# Mutating a minibinder against the histidine kinase BarA

A methionine sits in the middle of this site on the hybrid sensory histidine kinase BarA from Rosistilla, within a hydrophobic helical patch edged by charged residues.

Target sequence: MNEEHSLRFANALKRLSGDAELLTAMASIVSDDAPEIVTELETQLQAGDTTAIVAAAHKLKGMCSTFEEGHPVSLLEDVIHSARGGAVDEARITYSRCAPEIHELLQEIANLRDG

Starting minibinder, 94 residues: SKEEQERLDKIRPRKIAKIHFNIFTEFGGENDTPEQVEAKKEKLREDLEKMAEFAKTSPVVLKALKANIRLLLEYSDNKYALEVVKEIAEKVFS

Structure prediction before any mutation:
């Protein structure tokens, strides 16, 4: 893991007690699996299927939370909450606010796998 | 053999990471029956117990398993998964 990646994910590494190989393994799995989950979440937000929105957003939040505890991952909690309450338009708005940053985070995670 | 142990030490941290993420994919369903919850708990228990057994003879697996358990105990939000993780923690950290 190079110096740039260790700065960005220093807190994640600390939470794993400095186990860089485990962090890299987690990054590999997230990079393999998260793109399909993002596609599913975006599809179900368009469809308005609140049960499917909750399921996909929870999976995505779980995969990203190892690497980032705050923004943009914290907004996935708000997407889940809105969808559970049936407020699909609110869920869509919240996701639109965090979607570019979620995609950026996934790219940063993918770069960690490669390093 | 030494070569076989080195190969397994490279593979098993990925298995631990997969178990970790399966918690969020398997325990996130709001519509699970009690029987489905118990089946998921038993599968999680079996997976973690297998890693705990490997940890007895692999410092690499032990390090990864301990780090993962600490993360789950601190940050997981699923009470059913946490029951299993706490059981395994008692075996691994004792």
């Amino acid at each position: 893991m190079n110096e740039e990646h260790s700065l960005r994910f220093a807190n994640a590494l600390k939470r794993l007690s400095g186990d860089a190989e485990l962090l890299t393994a987690m990054a590999s799995i997230v990079s393999d699996d998260a793109p399909e989950i993002v596609t599913e979440l975006e599809t179900q937000l368009q469809a308005g299927d609140t049960t499917a929105i909750v399921a996909a957003a929870h999976k995505l939040k779980g995969m990203c939370s190892t690497f980032e505890e705050g923004h943009p991952v914290s907004l996935l909690e708000d997407v889940i909450h809105s969808a559970r309450g049936g407020a699909v338009d609110e869920a869509r708005i919240t996701y639109s606010r965090c979607a570019p940053e979620i995609h950026e985070l996934l790219q940063e995670i993918a770069n960690l796998r490669d390093g | 053999s030494k070569e076989e142990q080195e190969r397994l030490d490279k593979i098993r941290p990925r298995k631990i990471a997969k178990i970790h993420f399966n918690i969020f994919t398997e325990f996130g369903g709001e519509n699970d029956t009690p029987e489905q919850v118990e089946a998921k708990k038993e599968k999680l228990r079996e997976d973690l117990e297998k890693m705990a057994e490997f940890a007895k003879t692999s410092p690499v697996v032990l390090k990864a398993l301990k780090a993962n358990i600490r993360l789950l105990l601190e940050y997981s939000d699923n009470k059913y998964a946490l029951e299993v993780v706490k059981e395994i923690a008692e075996k691994v950290f004792s």

All structures and binding outcomes here are computed predictions, not laboratory measurements.

That methionine is the target's Met26. Binder helix 1 covers it with Ala17, His20 and Phe21, while helix 3 lies along the target's Arg15, Leu16, Asp19 and Leu22. Each trial mutates the incumbent, meaning the best binder design so far.

## Trial 1: A17W/N68F

Against the incumbent, A17W/N68F is predicted to bind far more weakly. Binder Ala17 fits against target Ala25 and Met26, while Asn68 on binder helix 3 grazes target Leu22 and Met26. The variant cannot be placed reliably. Crowding is a likely cause, though either aromatic could be responsible.

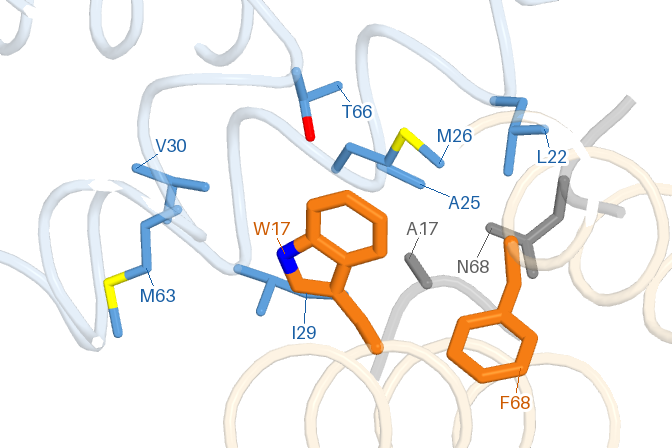
A17W/N68F near target Leu22, Ala25 and Met26, with old side chains gray, new ones orange and target residues blue. These views use one predicted model apiece and draw its polar contacts as dashes; the discussion ignores those that don't recur across predictions.

## Trial 2: I16R

The I16R variant shows much poorer predicted binding. Ile16 on binder helix 1 only brushes target Leu22, yet with arginine no dependable complex emerges. Charge may be unwelcome beside that leucine, but so slight a contact hardly explains the loss.

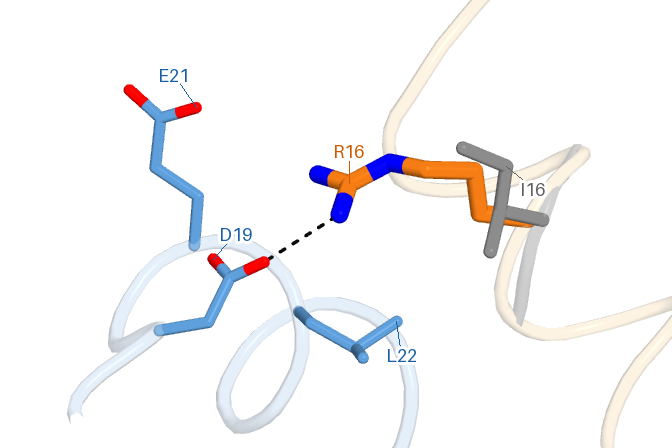
I16R beside target Asp19, Glu21 and Leu22.

## Trial 3: R70Y/L71E

If R70Y/L71E is applied, binding is expected to fall sharply. On binder helix 3, Arg70 skims target Ser17, and Leu71 rests on target Arg15 and Leu16. The variant's placement is uncertain. A carboxylate replacing a hydrophobic contact is a plausible cause, but it is not tested alone.

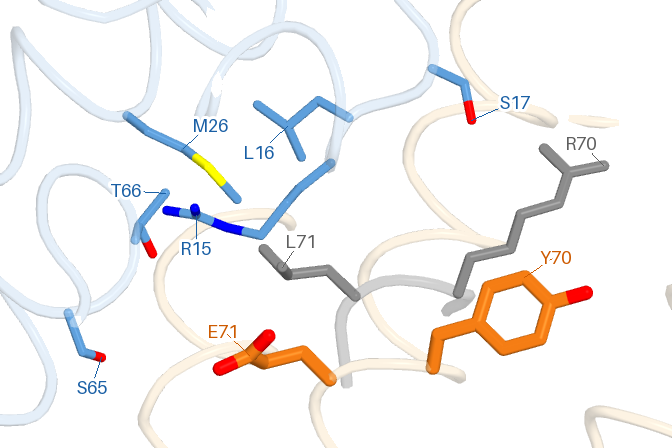
R70Y/L71E laid onto the incumbent's pose, near target Arg15, Leu16 and Ser17.

## Trial 4: A17P/F24L

Under A17P/F24L, the modelled interaction is heavily disfavoured. In the incumbent, binder Ala17 meets target Ala25 and Met26, and binder Phe24 lies over target His58 and Gly62. The variant has no trustworthy binding mode. Proline lacks a backbone amide hydrogen and may distort helix 1, although the leucine could also contribute.

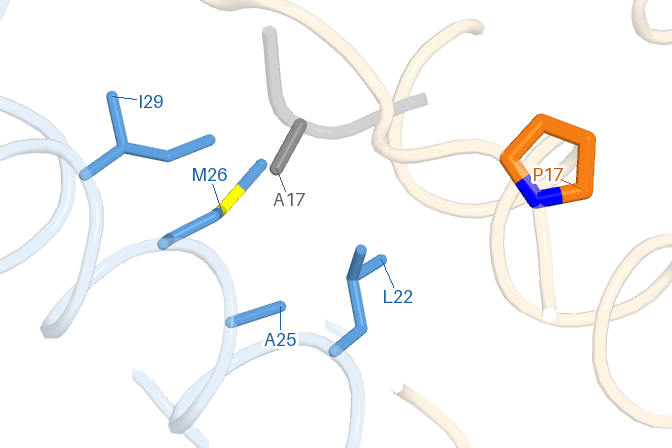
A17P superimposed on the incumbent's pose, near target Ala25 and Met26.

## Trial 5: K18R/F24M

Compared with the incumbent, K18R/F24M is predicted to bind far more strongly. Like the lysine, binder Arg18 lies on target Ile29 and forms a salt bridge with target Asp33. Binder Met24 stays over target Gly62 but gives up the packing and backbone hydrogen bond with target His58.

Nearby, binder Thr25 gains target Met63 and binder Phe27 gains target Val54 and Ala55, while binder Glu30 loses its salt bridge to target Arg84. Arginine may pair better with the carboxylate, or flexible methionine may let the helix settle, and this trial cannot separate the two. Both mutations are carried forward.

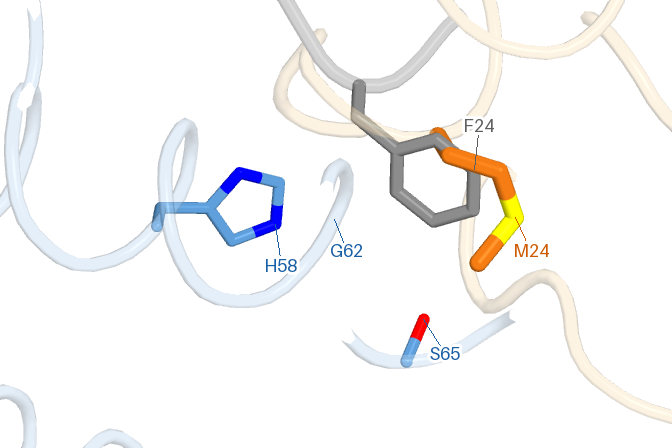
F24M facing target His58, Gly62 and Ser65.

## Trial 6: V60W

The V60W variant shows poorer computed binding. Val60 on binder helix 3 makes no lasting target contact. Tryptophan reaches target Glu21, but binder Ala64 comes off target Leu22, suggesting that the bulky ring gains an edge contact at the cost of hydrophobic packing.

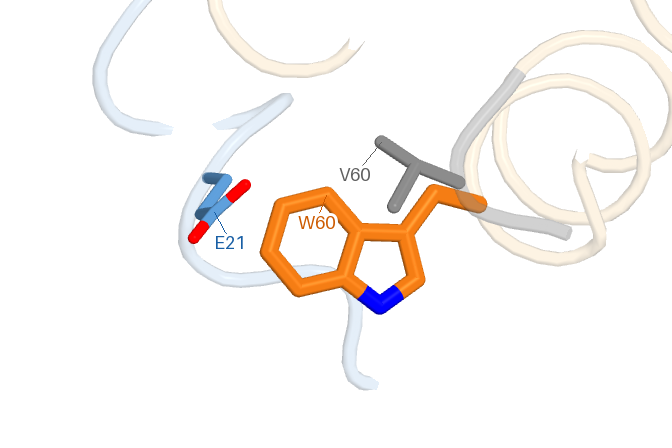
V60W next to target Glu21.

## Trial 7: T25Y

With T25Y applied, predicted binding goes down. Binder Thr25, at the end of helix 1, touches target Lys59 and Met63 and makes a backbone hydrogen bond to target His58. Tyrosine keeps all this and adds a hydrogen bond to target Asp33. Neighbouring contacts shift too, with binder Phe27 trading target Ala55 for Arg84. The changes are mostly gains, so they do not explain the decline.

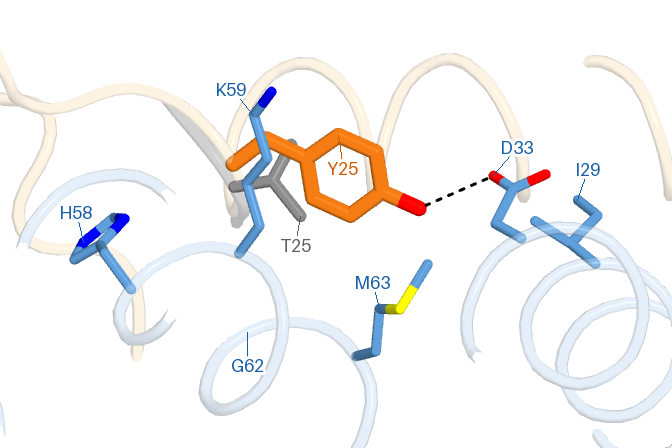
T25Y among target Asp33, His58, Lys59 and Met63.

## Trial 8: F27D

Under F27D, interaction with the target is predicted to be favoured. Binder Phe27, in the loop after helix 1, leans on target Val54, Ala55 and His58, whereas aspartate only grazes that histidine. Binder Lys63 gains target Ser17, and binder Ala17 loses its packing. Lost contacts do not account for an improvement, though an acid may suit a loop near the target's basic Arg84. F27D joins the incumbent.

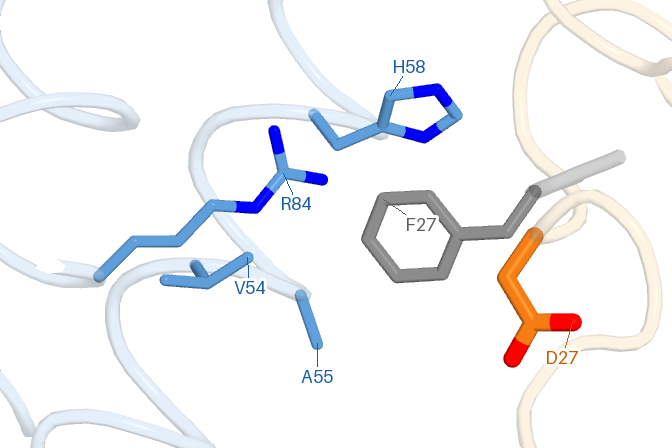
F27D near target Val54, Ala55, His58 and Arg84.

## Trial 9: E42K

E42K and the incumbent are equivalent in predicted binding. Position 42 is on binder helix 2, and neither side chain holds a target contact, which probably explains why the charge reversal is tolerated. The mutation is not kept.

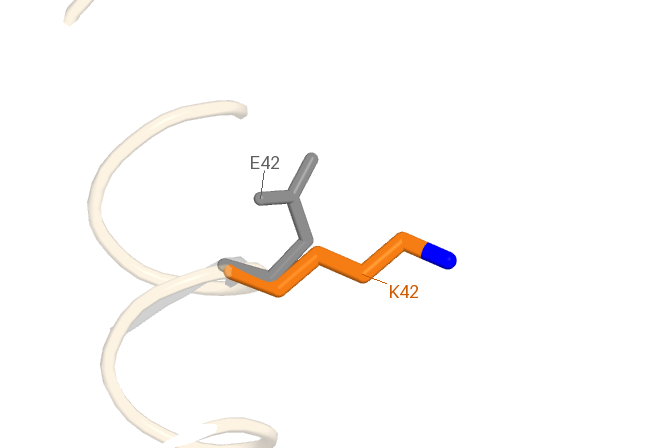
E42K, with no target residue close enough to draw.

## Trial 10: L71F

The L71F variant shows essentially unchanged modelled binding. Phenylalanine retains leucine's contacts with target Arg15 and Leu16 and adds target Thr66. Binder Ala17 regains its packing, but binder Tyr75 loses its hold on target Glu69. These changes may cancel, and leucine stays.

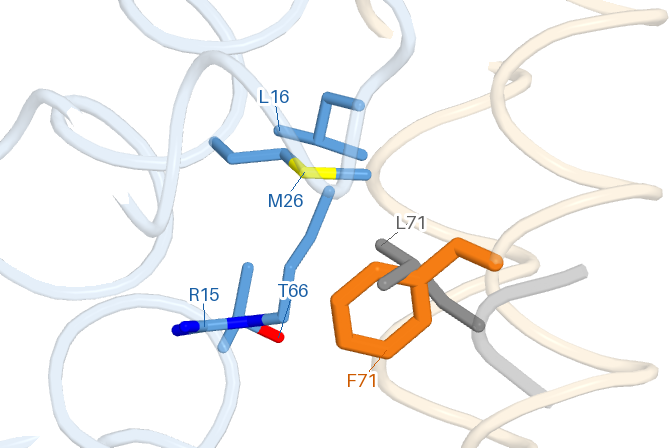
L71F beside target Arg15, Leu16 and Thr66.

## Trial 11: K63R

If K63R is applied, binding is expected to stay flat. Lys63 on binder helix 3 touches target Ser17 and Asp19. Arginine drops the serine and forms a salt bridge with the aspartate, perhaps worth little at an edge where water competes. Lysine is retained.

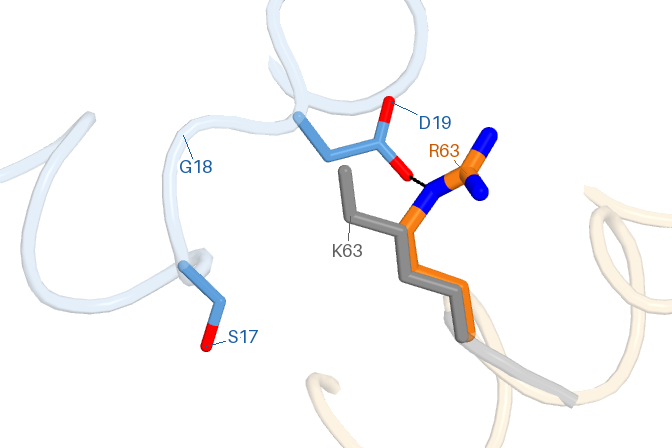
K63R by target Ser17, Gly18 and Asp19.

## Trial 12: R18E/F21Y

Under R18E/F21Y, the computed interaction is disfavoured. Binder Glu18 still touches target Ile29 but loses the salt bridge to target Asp33, leaving like charges close together. Binder Tyr21 keeps the phenylalanine's contacts with target Met26, Ile29, Val30 and Met63, adding hydrogen bonds to target Thr66 and the Met63 backbone. Charge repulsion, the cost of burying a hydroxyl, or both could be responsible.

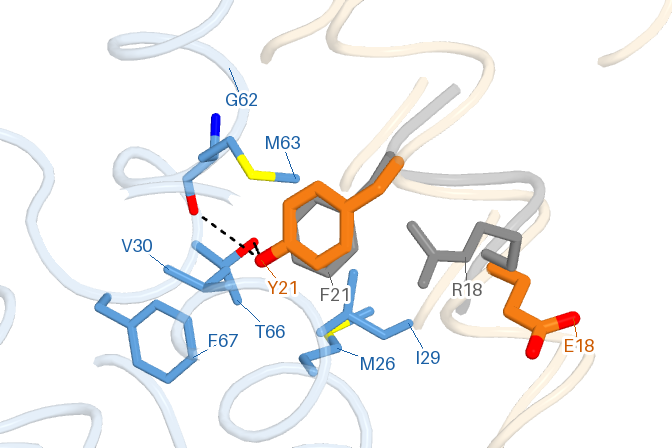
R18E/F21Y with target Met26, Ile29, Val30, Met63 and Thr66.

## Trial 13: P13V/E26D

Against the incumbent, P13V/E26D gives stronger predicted binding. Pro13 on binder helix 1 scarcely reaches target Leu22, whereas valine sits against both target Glu21 and Leu22. In the binder loop, Asp26 turns a glancing contact with target His58 into a backbone hydrogen bond.

Binder Ala17 also returns to target Ala25 and Met26, although binder Leu71 leaves target Leu16. Removing proline may steady the helix, but neither mutation is isolated. Both are carried forward.

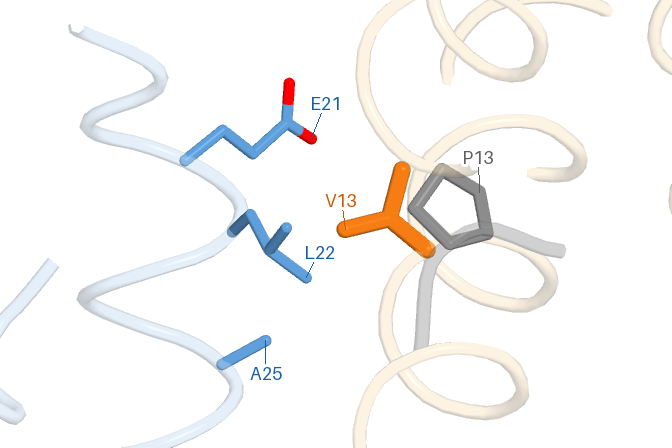
P13V near target Glu21, Leu22 and Ala25.

## Trial 14: T25V/D26H

The T25V/D26H variant shows poorer predicted binding. Binder Val25 keeps target Lys59 and Met63 but loses Gly62. The backbone hydrogen bond to target His58 passes from binder position 26 to 25, and binder Val13 slips off target Glu21. Losing either the threonine hydroxyl or the loop's negative charge could matter.

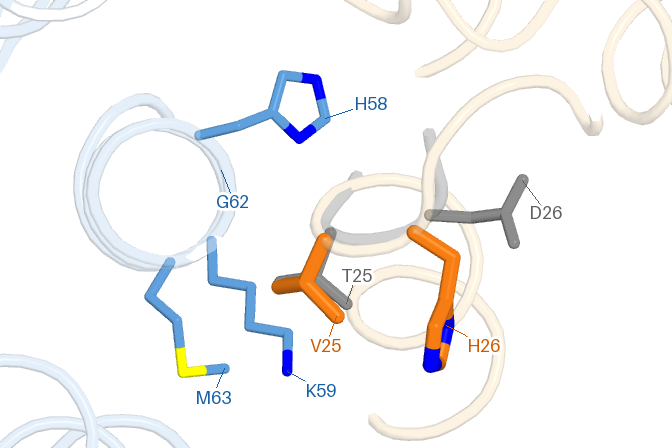
T25V/D26H beside target His58, Lys59, Gly62 and Met63.

## Trial 15: A17Y/T25Y

With A17Y/T25Y applied, modelled binding drops steeply. Binder Tyr17 keeps target Met26 but loses Ala25, while binder Tyr25 leaves target Gly62 and reaches Asp33 and Ile37. Binder Val13 loses both its partners, and binder Arg18 comes off target Ile29, as though the rings prop helix 1 away. T25Y alone hurts an earlier incumbent, so A17Y cannot take all the blame.

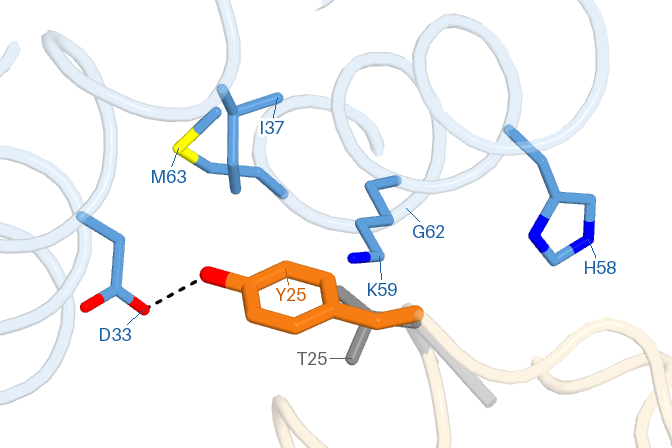
T25Y among target Asp33, Ile37, Lys59 and Met63.

## Trial 16: M24A/R70Y

Under M24A/R70Y, the predicted interaction is about unaffected. Binder Ala24 still meets target Gly62, though binder Thr25 no longer does, and binder Tyr70 skims target Ser17 just as arginine does. Neither long side chain appears essential, which points to L71E as the likelier problem in trial 3. The incumbent stands.

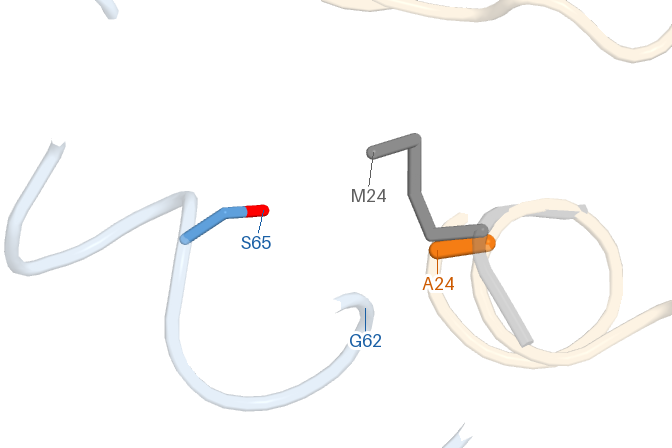
M24A facing target Gly62 and Ser65.

## Trial 17: R14Q/Y75F

R14Q/Y75F is about level with the incumbent in predicted binding. Binder Arg14 lies on target Ile29, with a hydrogen bond to target Ser28 and a salt bridge to target Asp32, while glutamine merely brushes the surface. Binder Phe75 keeps tyrosine's packing against target Arg15 and Glu69 without the hydrogen bond to the latter. These polar bonds may barely repay the cost of displacing water. Neither mutation is kept.

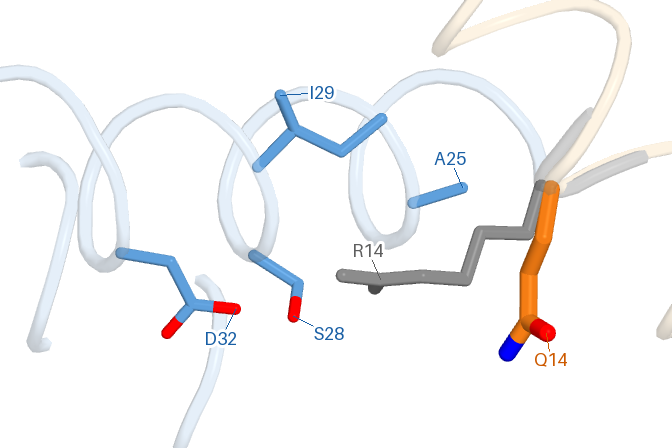
R14Q near target Ala25, Ser28, Ile29 and Asp32.

## What this target wants from a binder

The best design overall carries P13V/K18R/F24M/E26D/F27D. It is predicted to bind far better than the start, and its interface is modelled with confidence.

Final sequence: SKEEQERLDKIRVRKIARIHFNIMTDDGGENDTPEQVEAKKEKLREDLEKMAEFAKTSPVVLKALKANIRLLLEYSDNKYALEVVKEIAEKVFS

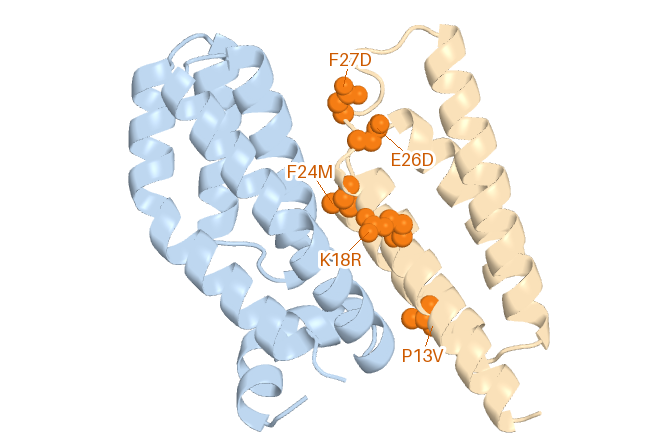
The final complex, with the target pale blue, the binder pale orange and side chains that differ from the start as orange spheres.

The predictions favour a binder whose helix 1 lies close over the target's Met26 patch. On the binder, that means small Ala17, hydrophobic aromatic Phe21, and His20 (never varied) hydrogen bonding to target Thr66. They also favour binder Val13 against target Leu22 and a positive side chain at binder position 18 facing target Asp33, though the evidence for positions 13, 17, 18 and 21 comes from paired mutations.

Further along the binder, methionine or alanine suits position 24, threonine suits 25, and aspartates suit 26 and 27. On helix 3, position 71 takes leucine or phenylalanine. Binder positions 14, 42, 63, 70 and 75 tolerate the substitutions tried.

The predictions argue against arginine at binder position 16, tyrosine at 25 and tryptophan at 60. Paired trials also cast suspicion on proline or aromatics at 17, acids at 18 or 71, and added bulk at 68. Extra contacts from a larger side chain are not, by themselves, a sign of better predicted binding here.